# Nanobody mutations against a bacterial DUF1330 domain-containing protein

Target, a DUF1330 domain-containing protein: MSAYLIVEFTVKDPETYRERYAPIAGQTAKQHAGEVIAGNREFLHGDGSLTSGALVRFTDRETALRWYNSPEFQQLIDVRGVAMDARFSLLDGLPMRADDVRQPV

Starting nanobody, numbered sequentially like the target: EVQLVESGGGLVQPGGSLRLSCAASGYTLSGAEVGWYRQAPGKGREFVAAIGSYGGTKYADSVKGRFTISRDNSKNTVYLQMNSLRAEDTAVYYCAAFVGLFTTDIYWGQGTQVTVSS

A model of the two together, with the target as the first chain:
């Protein structure tokens, strides 16, 4: 099942973000089959402490964690902390088979 | 051509107020995160406030409760209302706009000077 990374963030230092974080982080995600599939988040309710959000799809949870924990992504941790405040969370995809959904009988 | 233009800076006494504007041309701000950043002489640029494409806001602790960021998409403009100004708020204020998690398309204004003189 696909896995989905939710990234919420606020860019604190746009030049560090552009020059040292975003292109490298994006390349590492692509190398692990990560694909940004949604963005431009509207905050509707709750704790809105971060201003932007994106959704990244990976083939499965193991692949997402292999990327997140990879040396090439982990070496960015200090640059990321300068560039932005962020919260990363990972969700399992749910089984979505409309034809397999059965009515209680 | 993309241009962001800051305006509304000036000289003000401590405790005063200013409203900064960041107006865009050649670029639609409604889909972008916009941030305000400031740079005092001899210091690095620091985060002040940001507003998401749909209005979520974040502030640096040093300005929280005194500054308010807002957007007016019909005017393609983002504002920073600065109240209760202090000497340490003296800086050149820049706006920046960008879209997307891994974007390298970041657009800056040329800055507007704010001077708070005691």
């Amino acid at each position: 099942m696909s896995a989905y990374l939710i990234v919420e963030f606020t860019v604190k230092d746009p030049e560090t973000y552009r020059e040292r974080y975003a292109p490298i982080a994006g390349q590492t995600a692509k190398q692990h089959a990560g694909e940004v599939i949604a963005g431009n988040r509207e905050f509707l309710h709750g704790d809105g402490s971060l201003t932007s959000g994106a959704l990244v799809r990976f083939t499965d949870r193991e692949t997402a964690l292999r990327w997140y924990n990879s040396p090439e992504f982990q070496q960015l941790i200090d640059v990321r902390g300068v560039a932005m405040d962020a919260r990363f969370s990972l969700l399992d995809g749910l089984p979505m088979r409309a034809d397999d959904v059965r009515q209680p009988v | 051509e993309v241009q962001l233009v800051e305006s509304g800076g000036g000289l003000v006494q401590p405790g005063g107020s200013l409203r900064l504007s960041c107006a865009a041309s050649g670029y639609t701000l409604s889909g972008a995160e916009v941030g305000w950043y400031r740079q005092a002489p001899g210091k690095g640029r620091e985060f002040v406030a940001a507003i998401g494409s749909y209005g979520g806001t974040k502030y640096a602790d040093s300005v929280k409760g005194r500054f308010t960021i807002s957007r007016d998409n019909s005017k393609n403009t983002v504002y920073l209302q600065m109240n209760s100004l202090r000497a340490e708020d003296t800086a050149v204020y820049y706006c920046a706009a960008f879209v997307g998690l891994f974007t390298t398309d970041i657009y800056w204004g040329q800055g507007t000077q704010v001077t708070v003189s005691s």

All structures and binding changes described here were predicted by computation, and none was observed experimentally.

## Ala50Ile and Phe98Trp

The Ala50Ile/Phe98Trp candidate was predicted to engage the target less strongly than the starting design, which remained the running best. In CDR2, Ile50 packed on target Thr10, which alanine had only grazed. In CDR3, Trp98 added target Pro14 to the existing Val11 contact. However, the binder's framework residues Tyr37 and Phe47 lost packing on target Lys12 and Thr10, respectively, suggesting that the added bulk displaced neighbours.

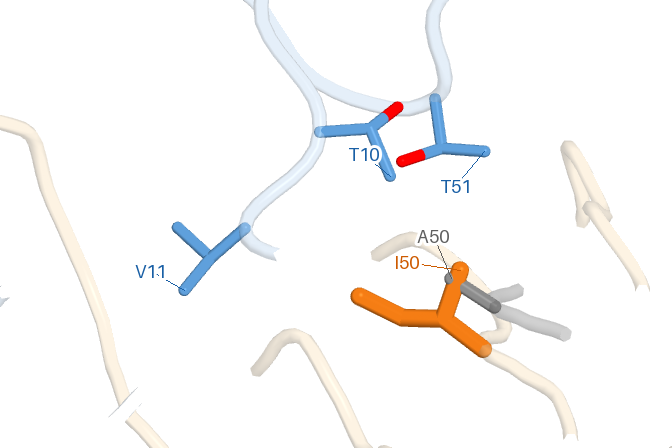
Ala50Ile beside target Thr10, Val11 and Thr51, with the old side chain gray, the new one orange and target residues blue. In every panel, a dashed line is a polar contact in that particular model; the description keeps to bonds found in a majority of the models.

## Glu33Val and Leu101Tyr

Predicted affinity diminished with Glu33Val and Leu101Tyr, and neither was kept. Glu33 in CDR1 had hydrogen-bonded to target Thr51, Ser52 and the Val11 backbone, whereas valine, lacking polar side-chain atoms, merely packed on Ser52. In CDR3, Tyr101 retained leucine's contacts with target Val7 and Phe9, lost Ala54 and reached Tyr21, Met84 and Phe88. These additions may not have offset the missing hydrogen bonds.

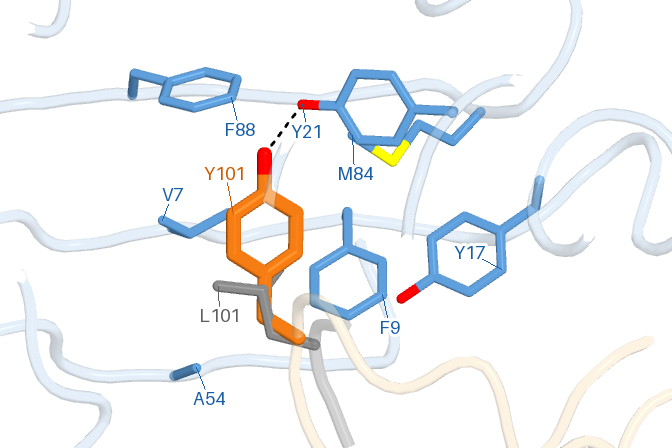
Leu101Tyr among target Val7, Phe9, Tyr21, Ala54, Met84 and Phe88.

## Thr57Ile and Phe102Thr

Thr57Ile with Phe102Thr made for a far worse binder in the predictions and was discarded. Position 57 in CDR2 stayed at the margin of the interface. Phe102 in CDR3 had covered target Ala25, Gly26, Ala29 and Val36, but threonine reached only Val36. Uncovering this nonpolar patch was the likelier cause.

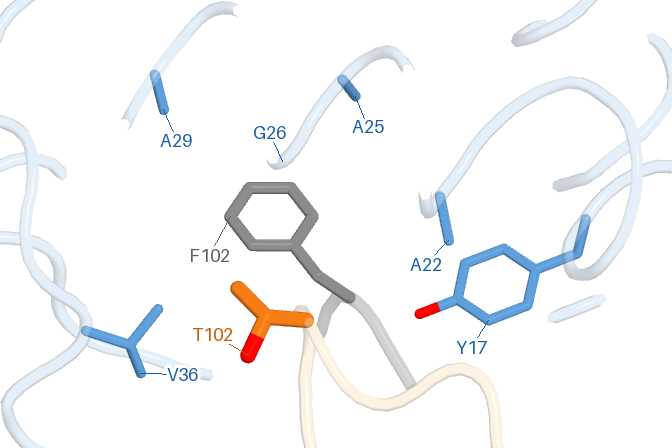
Phe102Thr near target Ala25, Gly26, Ala29 and Val36.

## Phe102Trp

Next to the running best, the Phe102Trp variant was predicted to bind better, and it took over that role. Tryptophan kept all of phenylalanine's contacts and added target Ala22, Val56 and Trp67. A hydrogen bond to target Tyr17 also shifted from the backbone of binder Leu101 to that of Trp102. The small target side chains here apparently left room that the larger ring filled.

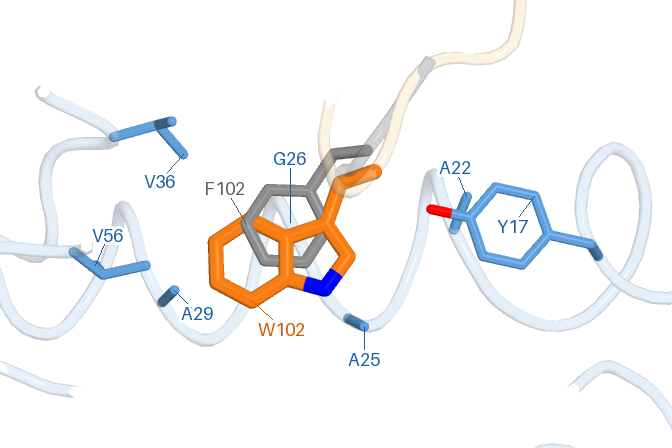
Phe102Trp with target Tyr17, Ala22, Ala25, Gly26, Ala29, Val36 and Val56.

## Gly56Asn and Phe98His

Checked in silico, Gly56Asn with Phe98His looked like an upgrade and became the running best. Gly56 in CDR2 had scarcely met the target, while asparagine packed on its Phe43 and Thr51 and hydrogen-bonded to its Leu50 backbone. His98 kept target Val11 and added Phe9, although binder Trp108 lost a hydrogen bond to target Glu15. An amide suits exposed loop backbone, but either mutation could have supplied the gain.

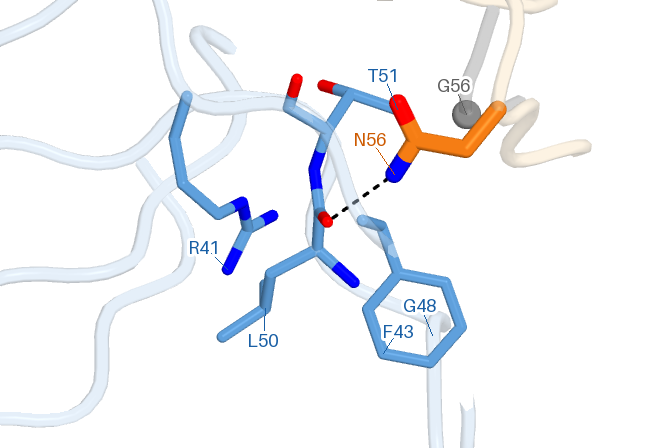
Gly56Asn beside target Phe43, Gly48, Leu50 and Thr51.

## Tyr54His

The Tyr54His variant was predicted to engage the target about as strongly as the running best and was not adopted. The smaller CDR2 ring still packed on target Asn40 and Glu42 but no longer on Arg41, a contact that appeared dispensable.

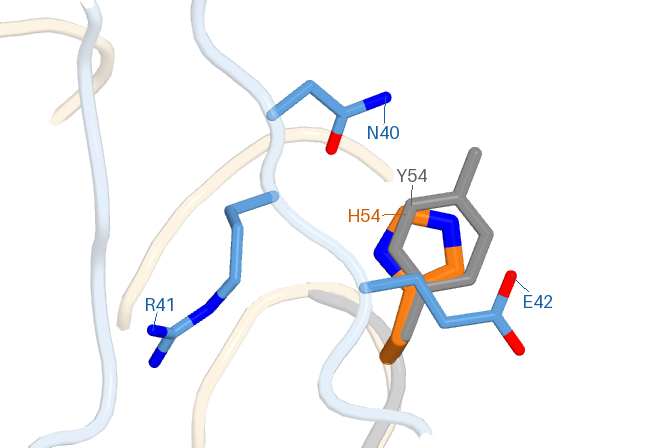
Tyr54His against target Asn40, Arg41 and Glu42.

## Thr104Ala

Predicted affinity was roughly retained with Thr104Ala, leaving the running best unchanged. Threonine at this CDR3 position had packed on target Pro23, whereas alanine only brushed Pro23 and Arg18. The threonine side chain seemed to contribute little.

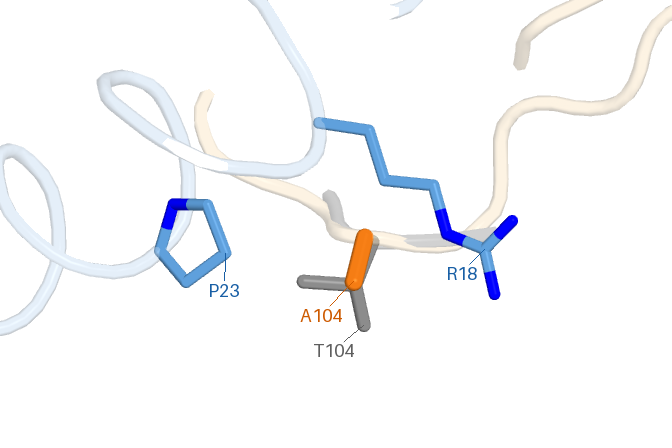
Thr104Ala near target Arg18 and Pro23.

## Tyr54Leu and Trp102Tyr

Tyr54Leu with Trp102Tyr made for a much poorer predicted binder and was dropped. Leu54 kept the same two target contacts as the tolerated histidine. Tyr102 retained the backbone bond to target Tyr17 but lost Ala22, Ala29, Val56 and Trp67, and binder Ile106 and Trp108 lost contacts with target Arg18. Position 102 was the more plausible cause, since tyrosine brought a smaller ring and a hydroxyl to a largely nonpolar site.

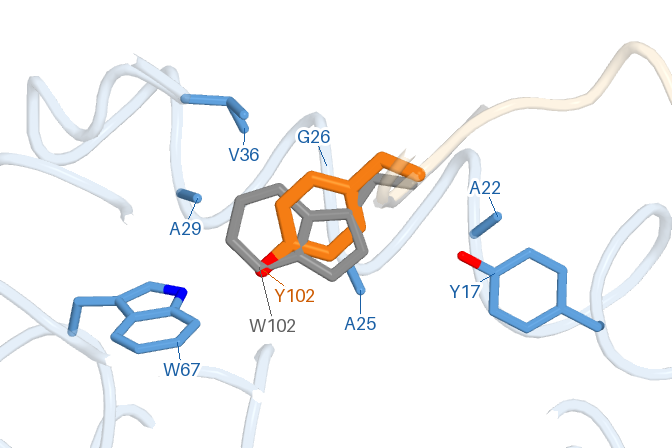
Trp102Tyr with target Tyr17, Ala22, Ala25, Gly26, Ala29, Val36 and Trp67.

## Asn56Trp

Relative to the running best, the Asn56Trp variant was predicted to bind worse, so asparagine stayed. Tryptophan still packed on target Phe43 and Thr51, added Gly48, and hydrogen-bonded to the backbone of Gly48 instead of Leu50. The contacts did not clearly explain the decline, though a compact amide may fit this loop better.

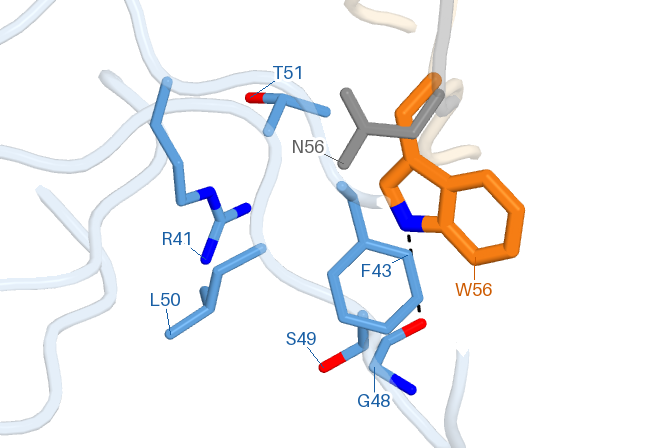
Asn56Trp beside target Phe43, Gly48, Leu50 and Thr51.

## Gly31Arg, Tyr54His, Lys58Arg and Val99Arg

Evaluated in silico, Gly31Arg, Tyr54His, Lys58Arg and Val99Arg together looked like an improvement, and all four entered the running best. Arg58 in CDR2 preserved lysine's packing on target Thr10 and salt bridge with Asp85, while adding packing on Ser49 and Asp85 and a hydrogen bond to the Ser49 backbone. Its broad guanidinium group can serve several partners at once.

His54, which had made little difference alone, now hydrogen-bonded to the side chain and backbone of target Asn40. Arg31 in CDR1 only skimmed Asn40, and position 99 in CDR3 still had no stable contact. The CDR2 changes offered the most visible explanation, but no single mutation could be credited.

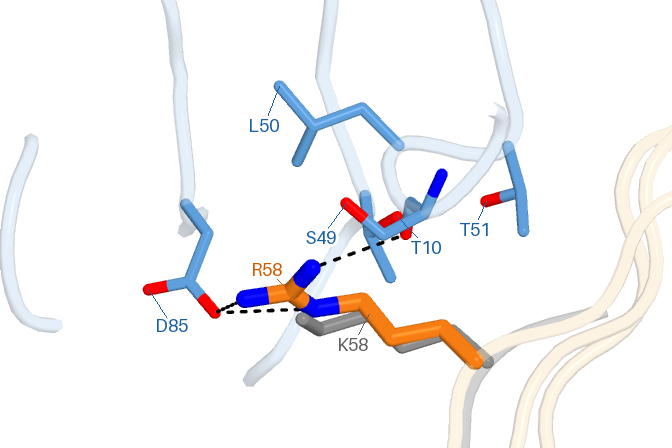
Lys58Arg with target Thr10, Ser49 and Asp85.

## Ala50Tyr

The Ala50Tyr variant was predicted to engage the target less strongly than the running best and was set aside. Unlike alanine, tyrosine packed on target Thr51, but binder Glu33 lost its contacts with Thr51 and its bond to the target Val11 backbone. As with isoleucine, a larger residue here seemed to crowd its neighbours.

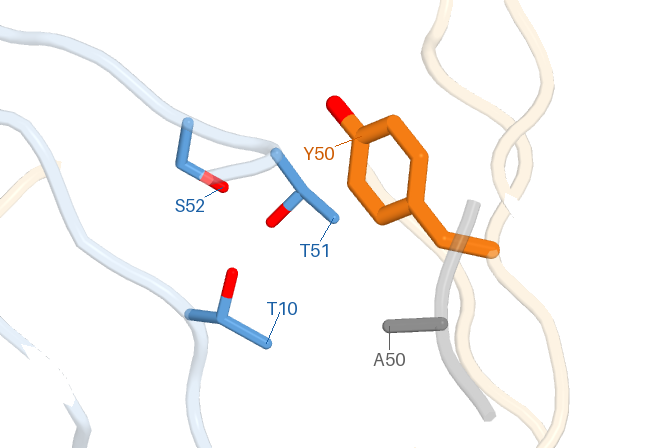
Ala50Tyr near target Thr10, Thr51 and Ser52.

## Arg58His and Trp102Phe

Computed affinity fell with Arg58His and Trp102Phe, and the running best stood. His58 kept the bond to the target Ser49 backbone, but this shorter, mostly neutral residue replaced the Asp85 salt bridge with a hydrogen bond. Phe102 gave up target Ala22, Val56 and Trp67, reversing the earlier packing gain. Both may have contributed.

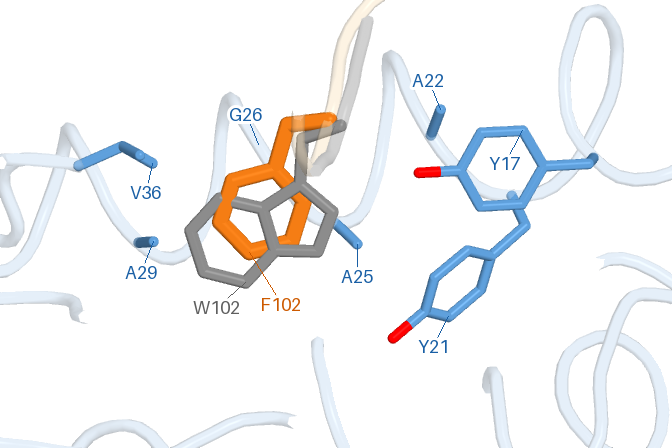
Trp102Phe with target Tyr17, Ala22, Ala25, Gly26, Ala29 and Val36.

## Gly52Thr, Ser53Phe, Thr103Val and Thr104Ser

Gly52Thr, Ser53Phe, Thr103Val and Thr104Ser made for a far weaker modelled binder, and none was kept. In CDR2, Thr52 gained packing on target Thr51, while Phe53 replaced serine's hydrogen bond to target Asn40 with packing alone. In CDR3, position 103 remained peripheral and Ser104 lost packing on target Arg18 and Pro23. Binder Glu33 and Asn56 also lost their bonds to the target backbone at Val11 and Leu50, respectively. The combined loss of polar contacts may have been responsible.

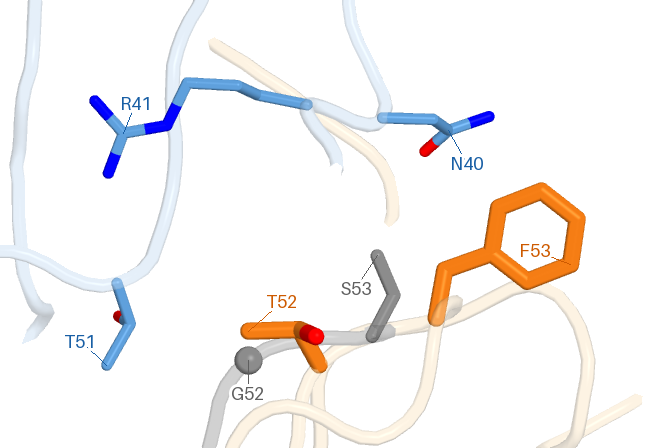
Ser53Phe and Gly52Thr beside target Asn40, Arg41 and Thr51.

## Arg31Asn, Ala50His, His54Lys and Ala96Ile

Next to the running best, the candidate with Arg31Asn, Ala50His, His54Lys and Ala96Ile was predicted to bind worse and was not retained. Position 31 remained marginal, and Ile96 in CDR3 packed on target Pro14 as alanine had. Lys54 gained target Arg41 but lost both hydrogen bonds to Asn40. His50 packed on target Thr10 and bonded to Thr51, while binder Glu33 lost its bonds to Thr51 and Val11. This resembled the crowding inferred for Tyr50, although the causes were not separated.

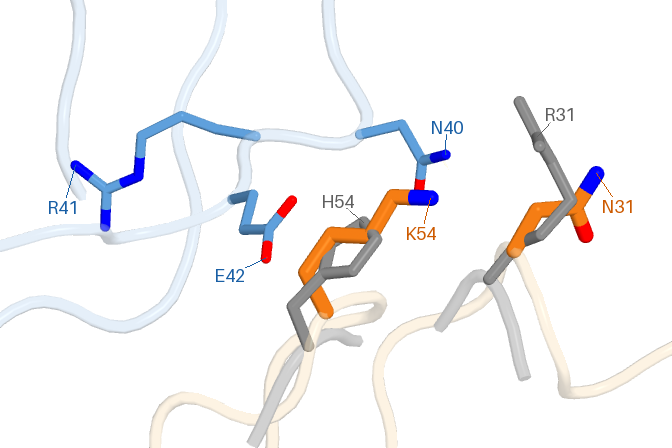
His54Lys and Arg31Asn near target Asn40, Arg41 and Glu42.

## Gly52Thr and Thr104Pro

In silico, Gly52Thr with Thr104Pro looked about even with the running best, which was kept. Thr52 again packed on target Thr51, and Pro104 exchanged packing on target Arg18 and Pro23 for a backbone hydrogen bond to Arg18. Binder Glu33 lost its bond to target Val11, so that loss was not always costly. The earlier large decline involving Gly52Thr therefore probably depended on the accompanying mutations, perhaps Ser53Phe.

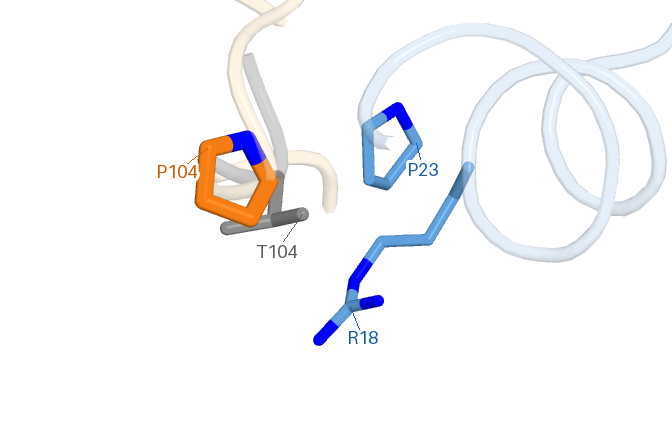
Thr104Pro beside target Arg18 and Pro23.

## Leu101Trp and Thr104Asn

The Leu101Trp/Thr104Asn variant was expected to engage the target less strongly than the running best and was discarded. Trp101 added target Tyr17, Met84 and Phe88 to leucine's contacts, but neighbouring Trp102 lost its bond to target Tyr17 and its packing on Ala22. Asn104 only grazed target Arg18. Because position 104 had tolerated alanine and proline, strain from the bulkier residue at 101 seemed the likelier cause.

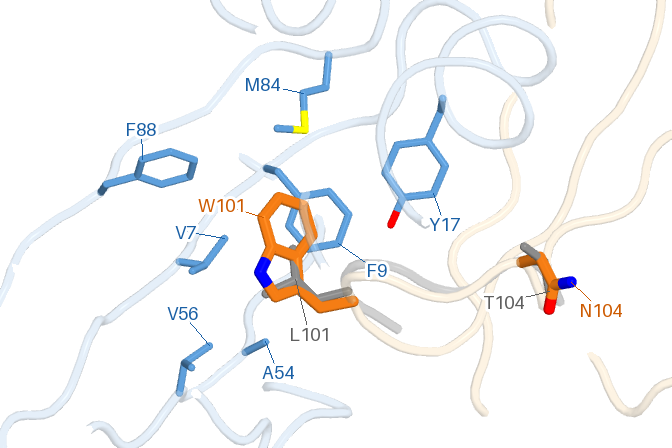
Leu101Trp and Thr104Asn, with target Val7, Phe9, Tyr17, Ala54, Met84 and Phe88.

## Ile106Val

Predicted affinity held about steady with Ile106Val, which was not carried forward. At this CDR3 position, valine kept the packing and backbone hydrogen bond to target Arg18 and exchanged Pro14 for Tyr17. A smaller branched, nonpolar side chain appeared sufficient.

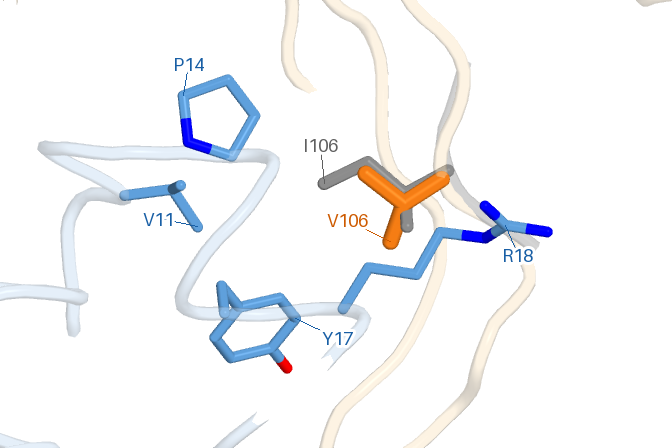
Ile106Val near target Pro14, Tyr17 and Arg18.

## His98Leu

His98Leu made for an essentially unchanged binder in the predictions, and histidine was retained. Leucine kept target Val11 but lost Phe9, and the binder's framework Arg45 lost a salt bridge to target Asp13. This tolerance suggested that position 98 needed neither a ring nor a polar group.

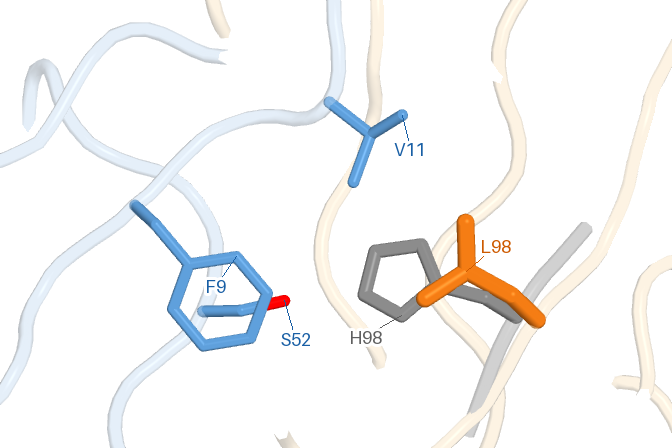
His98Leu beside target Phe9 and Val11.

## Ile106Asp

Compared with the running best, the Ile106Asp variant was predicted to bind far worse and was dropped. Aspartate still packed on target Arg18 but formed no salt bridge, and both the Pro14 contact and the backbone bond to Arg18 disappeared. Given the tolerance for valine, the likely problem was an unpaired charge at a site suited to nonpolar packing.

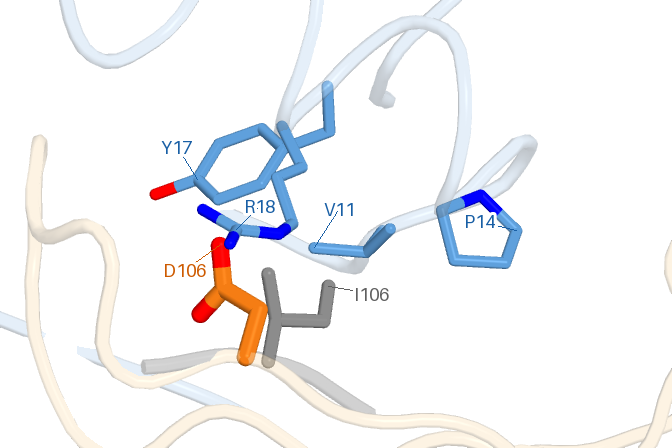
Ile106Asp near target Pro14, Tyr17 and Arg18.

## Final design

The overall best design carried Gly31Arg, Tyr54His, Gly56Asn, Lys58Arg, Phe98His, Val99Arg and Phe102Trp. It was predicted to bind far better than the starting nanobody, with a confidently modelled interface.

Final sequence: EVQLVESGGGLVQPGGSLRLSCAASGYTLSRAEVGWYRQAPGKGREFVAAIGSHGNTRYADSVKGRFTISRDNSKNTVYLQMNSLRAEDTAVYYCAAHRGLWTTDIYWGQGTQVTVSS

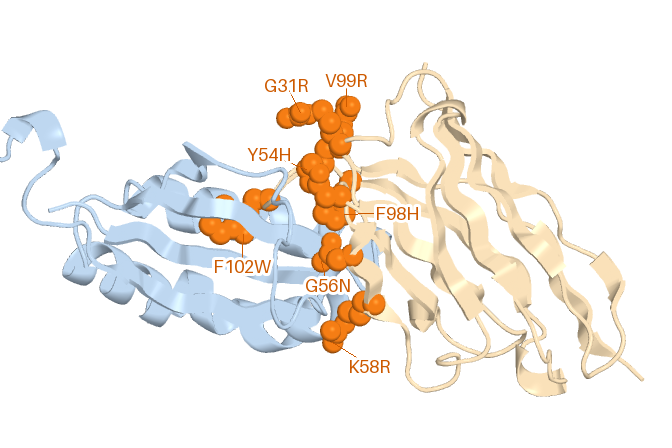
The final complex, with the target pale blue, the binder pale orange and side chains that differ from the start shown as orange spheres.

## What the target wants from a binder

The predictions favored a nonpolar CDR3 anchor. This comprised tryptophan at 102 against the target patch spanning Ala22, Ala29, Val36, Val56 and Trp67, leucine at 101 against Val7, Phe9 and Ala54, and isoleucine or valine at 106 against Arg18. The binder's framework residues Tyr37, Phe47 and Trp108, never mutated, packed along target Thr10 to Glu15.

Elsewhere, the predictions favored polar partners, mostly on evidence from combined mutations. Binder Glu33 bonded to target Val11, Thr51 and Ser52, while Ser53 and His54 bonded to target Asn40. Binder Asn56 met the backbone of target Gly48 and Leu50, and Arg58 paired with target Asp85. Binder positions 98 and 104 were comparatively permissive.

The predictions disfavored smaller residues at binder position 102, aspartate at 106 and tryptophan at 56. Every candidate that enlarged Ala50 or placed an aromatic ring at 101 also fared worse, so extra contacts were a poor guide where a side chain risked displacing its neighbours.